The target is Copper resistance protein C, from Pseudomonadota.

Target sequence: MMTLAKHGITSLIVGGMLFSSQVLAHAHIDTANPADGANVSSPKTISLTFTESLELPFSGIELTNADGQAVPLGDSALRNKDMTLTAPVTKALTPGEYEIKWHALSTDGHKTDGDYHFNVTP

Starting minibinder sequence: SSEHSEENDRWLRWIRRYIEYLERKYRRARNGGDAEDDDEDDLRRIKSRIIRYKRLYNKLASQ

Predicted structure:
Amino acid sequence: MMTLAKHGITSLIVGGMLFSSQVLAHAHIDTANPADGANVSSPKTISLTFTESLELPFSGIELTNADGQAVPLGDSALRNKDMTLTAPVTKALTPGEYEIKWHALSTDGHKTDGDYHFNVTP
Amino acid sequence: SSEHSEENDRWLRWIRRYIEYLERKYRRARNGGDAEDDDEDDLRRIKSRIIRYKRLYNKLASQ
Repeated sequence: MMTLAKHGITSLIVGGMLFSSQVLAHAHIDTANPADGANVSSPKTISLTFTESLELPFSGIELTNADGQAVPLGDSALRNKDMTLTAPVTKALTPGEYEIKWHALSTDGHKTDGDYHFNVTP
Repeated sequence: SSEHSEENDRWLRWIRRYIEYLERKYRRARNGGDAEDDDEDDLRRIKSRIIRYKRLYNKLASQ
């Protein structure tokens, strides 16, 4: 009885992969500086390179310190054919853990967001 | 009517507000005086962005 559905399930899995490709059509971070989990001295710039070109007015980076307080950043900009979102770190960061939250809209209309952490060493 | 629909509506409103900002900027620049080469280039850049974001709006609205 259970064996009768075996071949049908295989065919549906193939169809599901095509639909899953649509779900995975988000712009992804290719590289980040600081990198996720890195231990660095206070960075001068946060740079996030995505797999697609971005729309600057609808893309941004937020930085939060270990106490959950927002850390102001300078004005965001795009570089590298609009695939790299940058924000200046206008004041030296004190040692500790930081969270980067980001959101981005690609030129193809893909919306994406995420977060990660890095550490500033003494 | 799901969470995706509400999130998409927030993005559409954000893009619409930005288009409206650009349209006001365009009208102000056009009405502000005689065109010079730099002024004409600025108007073209603003107009090009309006067209771009209207296309993006329509693409997102159709999803």

Everything said here about structures and binding comes from computational predictions, and none of it is measured.

The first variant changes the binder's Y to E at position 18 and D to E at position 42. Y18, on helix 1, rests against the target's P57 and F58, while D42, on helix 2, has no steady target contact. Honestly, the mutant looks like a step backward in predicted binding, so the starting design remains the reference. No reliable bound pose emerges. I suspect the charged side chain suits that nonpolar patch poorly, though the two changes aren't tested separately.

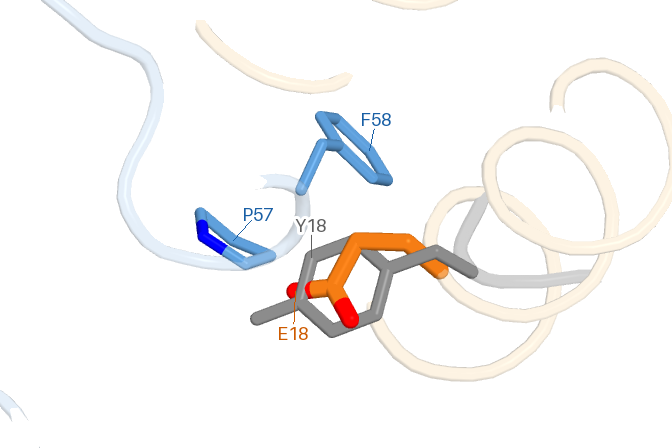
Y to E at position 18 beside the target's P57 and F58, with the old side chain gray, the new one orange and target residues blue. Here and below, any dashes link polar atoms that lie close in one sampled model; the description keeps to bonds found in a majority of the models.

Next come I to V at position 15 and L to N at position 56. I15, on helix 1, touches the target's F58, and L56, on helix 2, touches its L105. The result for predicted binding is a large loss relative to the reference, with no trustworthy placement on the target. Valine is shorter and asparagine is polar, so either could weaken the hydrophobic packing.

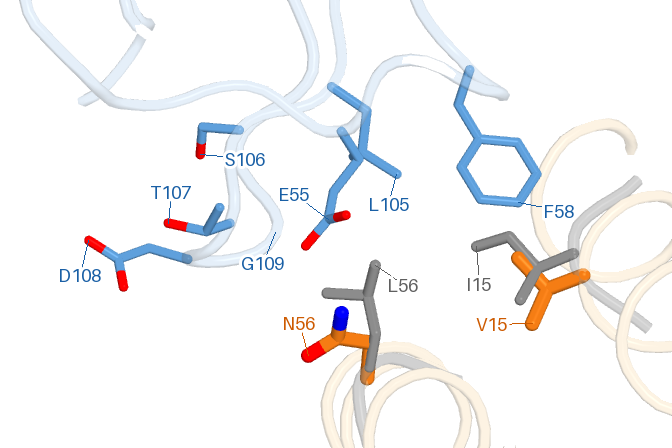
L to N at position 56 and I to V at position 15, overlaid on the earlier pose near the target's E55, F58 and L105.

Now take W to F at position 11 with R to K at position 52. W11, on helix 1, lies against the target's L105 and K111, and R52, on helix 2, forms a salt bridge with its E55. The pair makes predicted binding much weaker and is dropped. The pose is too uncertain to read. Both swaps sound conservative, but phenylalanine covers less surface than tryptophan, and lysine lacks arginine's forked, hydrogen-bonding tip, so either might be responsible.

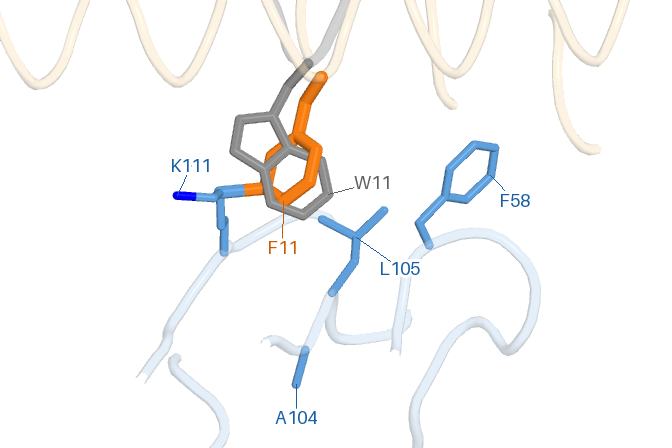
W to F at position 11, with the target's F58, A104, L105 and K111.

Near the end of helix 2, the next change is L to I at position 60, where the leucine contacts the target's G109. Once it is introduced, the modelled interaction strengthens, and this variant becomes the reference. I60 still meets G109, and the binder's L56 picks up a contact with the target's E55. Isoleucine branches closer to the backbone, which may seat this stretch of helix better against the target's loops.

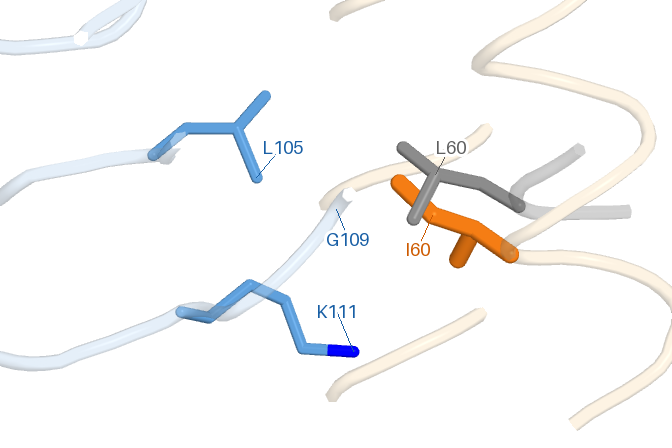
L to I at position 60, with the target's L105, G109 and K111.

On that background, W to F at position 11 is tried alone, replacing the ring that lies on the target's L105 and K111. This mutant looks like a big step backward in the prediction, and W11 stays. No convincing complex forms. At least in this sequence context, the larger ring seems necessary to anchor helix 1.

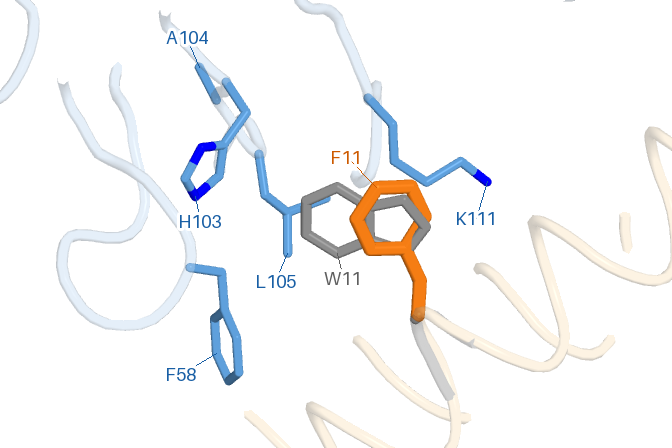
W to F at position 11, overlaid on the earlier pose beside the target's F58, H103, A104, L105 and K111.

Another single change is Y to F at position 53, on helix 2. The tyrosine hydrogen-bonds to the target's E55 and presses against E55, P57 and F58. Computed binding shows a loss relative to the reference, so Y53 is retained. F53 still touches E55 and F58, but the hydrogen bond and the P57 contact disappear. Since the residues differ only by a hydroxyl, that group probably helps position the ring.

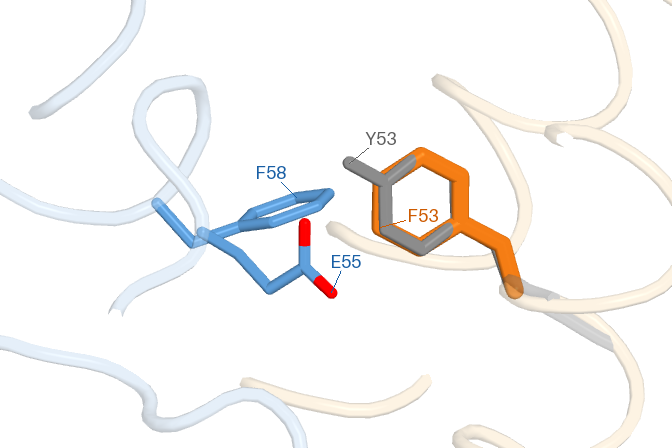
Y to F at position 53 near the target's E55 and F58, with the old binder overlaid on the new pose.

Then there is R to K at position 45, a helix 2 site with no consistent target contact. The change makes predicted binding essentially no different and isn't carried forward. K45 doesn't engage the target either, as you might expect when one positive residue replaces another outside the interface.

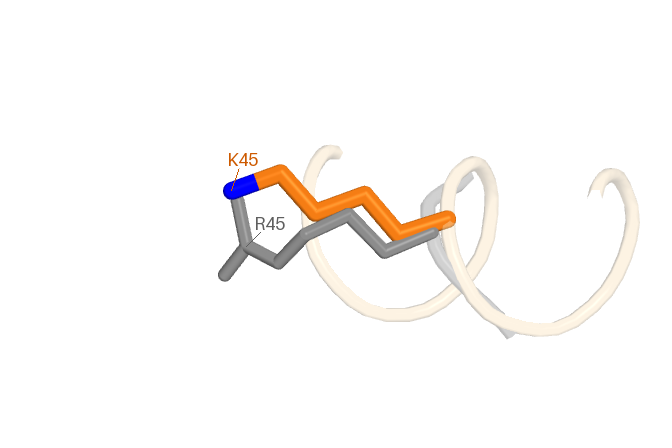
R to K at position 45, with no target residue close enough to draw.

The following variant combines W to F at position 11 and Y to F at position 53. W11 meets the target's L105 and K111, and Y53 meets its E55, P57 and F58. With both introduced, the predicted interaction weakens sharply, and the reference stands. There is no dependable pose. Each change hurts alone on this background, and apparently neither compensates for the other.

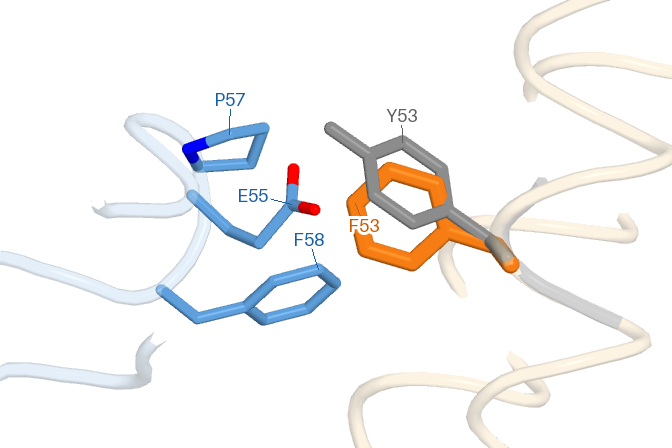
Y to F at position 53, overlaid on the earlier pose with the target's E55, P57 and F58.

Next is L to G at position 56, where the leucine now touches the target's E55 and L105. Honestly, this looks like a major step backward for predicted binding, and it is discarded. The binder can't be placed with any certainty. Glycine removes the side chain and also tends to destabilize helices, so both packing and local structure may suffer.

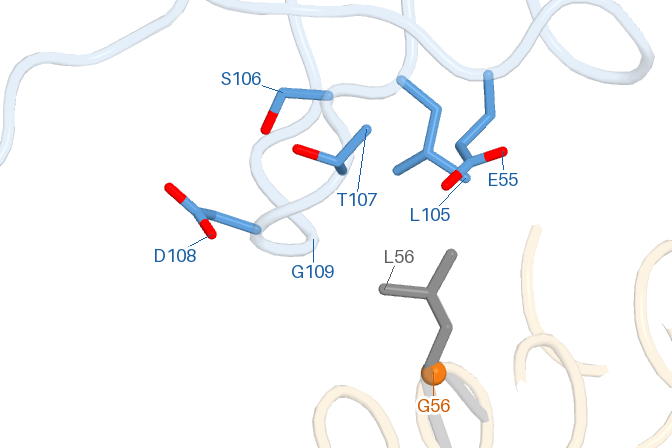
L to G at position 56, overlaid on the earlier pose near the target's E55 and L105 through G109.

Three helix 1 changes arrive together: E to L at position 7, I to M at position 15 and Y to S at position 18. E7 grazes the target's K111, I15 contacts its F58 and L105, and Y18 covers its P57 and F58. The computed result is a heavy loss against the reference, without a credible pose. Serine probably leaves the nonpolar patch uncovered, and flexible methionine may fit less snugly, but I can't assign the loss to one change.

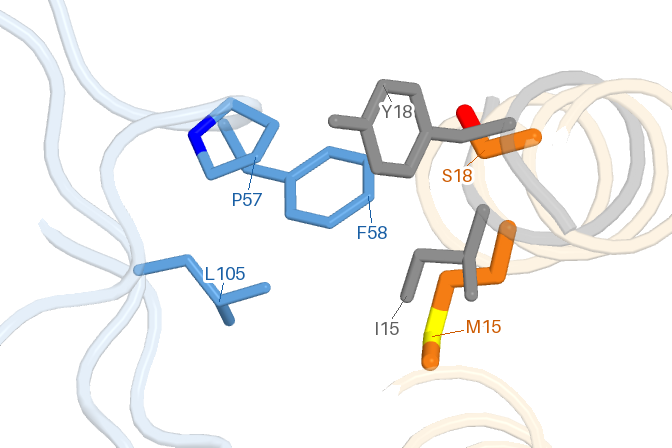
Y to S at position 18 and I to M at position 15, overlaid on the earlier pose with the target's P57, F58 and L105.

Now consider W to M at position 14 with Q to E at position 63. W14, on helix 1, sits against the target's F58 and H103, while Q63, at the binder's tail, only brushes the target's G109 and K111. Together they make predicted binding stronger, and both enter the reference. M14 keeps the tryptophan's partners, and E63 forms a salt bridge with K111. The binder's W11 also gains the target's H103 and A104, while its L56, K59 and I60 lose packing against the target's E55, D108 and G109, respectively. The charge pair could explain the gain, as could a slimmer residue letting helix 1 settle onto the target's strands.

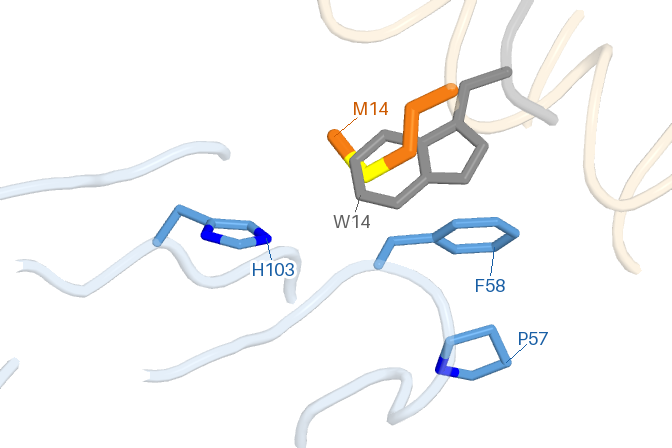
W to M at position 14, with the target's P57, F58 and H103.

The next variant has S to N at position 2 and W to F at position 11. S2, in the binder's opening loop, has no steady target partner, and W11 contacts the target's H103, A104, L105 and K111. Once these are introduced, the modelled interaction persists about unaltered, so the reference is kept. F11 holds the same partners, the binder's E7 packs against K111, and its R10 touches and hydrogen-bonds to H103. Position 2 is an unlikely source of rescue, so I infer that the changes at 14 and 63 make the smaller ring tolerable. A substitution's cost can depend heavily on its background.

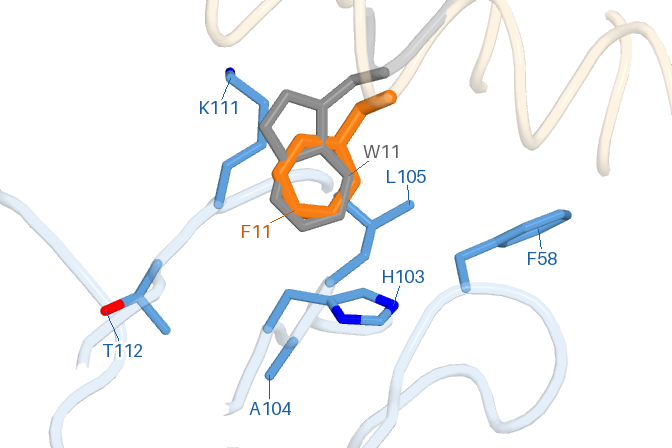
W to F at position 11, with target residues including H103, A104, L105 and K111.

Then come E to L at position 7, W to F at position 11 and Y to H at position 18. E7 sits near the target's D113, another negative charge. W11 lies on the target's H103, A104, L105 and K111, and Y18 on its P57 and F58. This mutant looks like an improvement in predicted binding and becomes the reference. F11 and H18 preserve those contacts, the binder's L7 and N8 now pack against K111, and its M14 loses touch with F58. Leucine plausibly removes a repulsion while meeting the nonpolar stem of the lysine, although no variant isolates that effect.

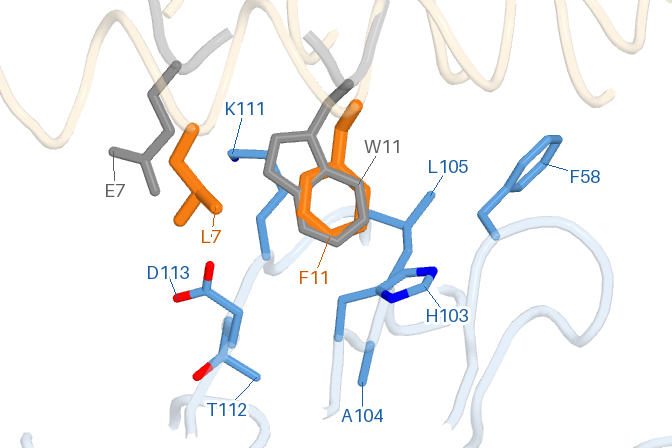
W to F at position 11 and E to L at position 7, with target residues including H103, L105, K111 and D113.

Another variant carries N to D at position 8, L to V at position 56 and I to D at position 60. N8, on helix 1, hydrogen-bonds to the target's K111. In this reference, L56 touches the target's E55, and I60 its L105 and K111. Predicted binding shows a large loss, so none is kept. The pose is unreliable, but aspartate at 60 would put a charge against L105, and valine shortens the reach at 56. Simply adding acids around K111 seems no guarantee of a gain.

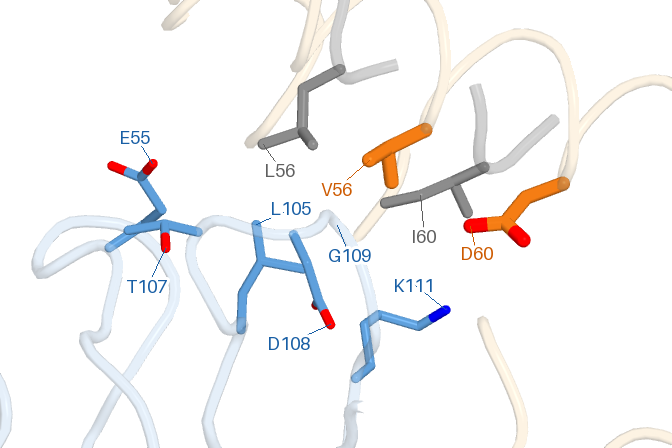
L to V at position 56 and I to D at position 60, with target residues including E55, L105, D108 and K111.

I to Q at position 60 is tried alone, replacing the side chain lying against the target's L105 and K111. It makes computed binding weaker, and I60 stays. Q60 trades that packing for a hydrogen bond to K111, while the binder's F11 and L56 gain contacts with the target's F58. Those additions apparently don't repay the lost hydrophobic fit.

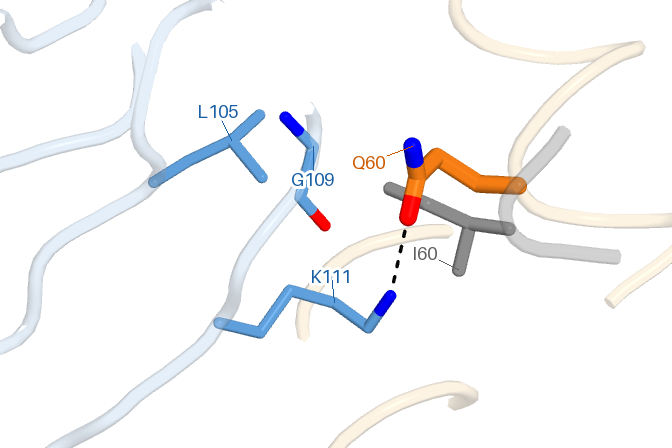
I to Q at position 60, with the target's L105, G109 and K111.

Back on helix 1, take F to V at position 11 with I to Y at position 15. F11 covers the target's H103, A104, L105 and K111, and I15 meets its F58 and L105. With these in place, the predicted interaction weakens greatly, leaving the reference unchanged. No clear binding mode emerges. Valine may leave a gap and tyrosine may crowd its neighbors, so moving the aromatic ring one helical turn seems a poor trade.

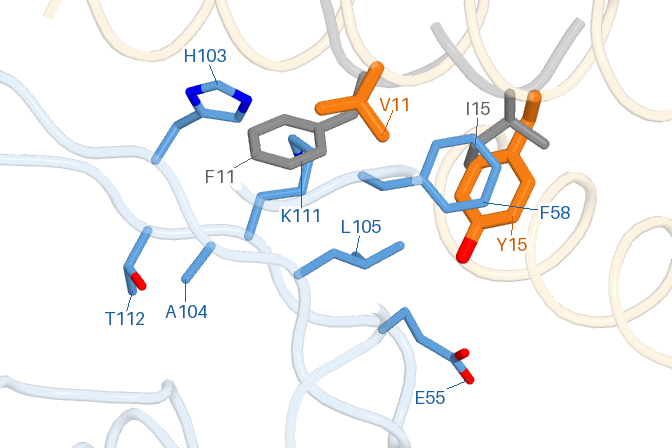
F to V at position 11 and I to Y at position 15, with target residues including F58, H103, L105 and K111.

At the tail, E to L at position 63 replaces the glutamate paired with the target's K111. Honestly, the mutant looks like a step backward in the prediction, so E63 remains. L63 only skims K111, which supports the idea that the salt bridge contributes.

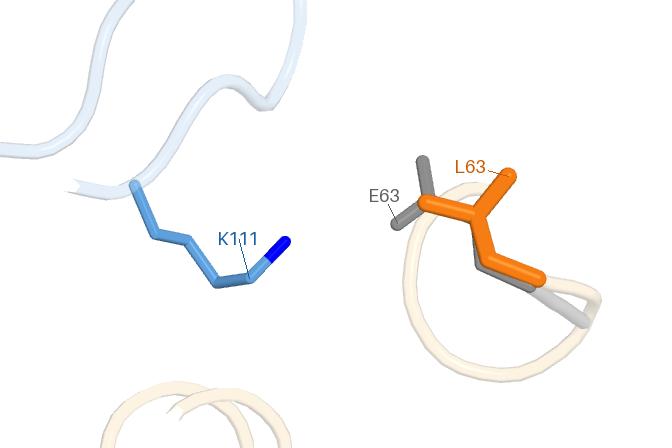
E to L at position 63 beside the target's K111, with the old binder overlaid on the new pose.

The best design overall carries L7, F11, M14, H18, I60 and E63. Its interface is modelled with confidence, and it is predicted to bind far better than the starting design.

Final sequence: SSEHSELNDRFLRMIRRHIEYLERKYRRARNGGDAEDDDEDDLRRIKSRIIRYKRLYNKIASE

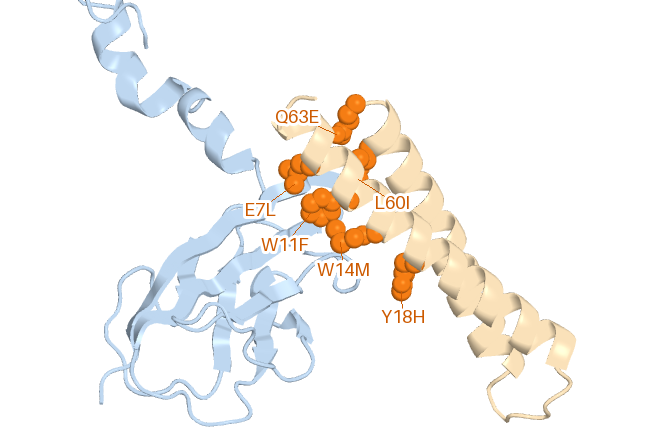
The whole final complex, with the target pale blue, the binder pale orange and side chains that differ from the start as orange spheres.

For this target, the predictions favor a largely nonpolar helix 1 face. That means an aromatic ring at binder position 11 over the target's H103, A104, L105 and K111, with methionine at 14, isoleucine at 15, and probably a ring at 18 against the target's P57 and F58. On helix 2, they favor tyrosine at 53 to hydrogen-bond with the target's E55, alongside the R52 salt bridge, plus leucine at 56 and isoleucine at 60. Around the target's K111, the best model combines packing from L7, a hydrogen bond from N8 and a negative charge at 63.

The predictions argue against removing the hydroxyl at 53, stripping the side chain at 56, making 60 polar or, more tentatively, leaving an acid at 7 near the target's D113. They also favor keeping tryptophan at 11 unless the surrounding sequence supports phenylalanine, which here holds up only in designs carrying M14 and E63.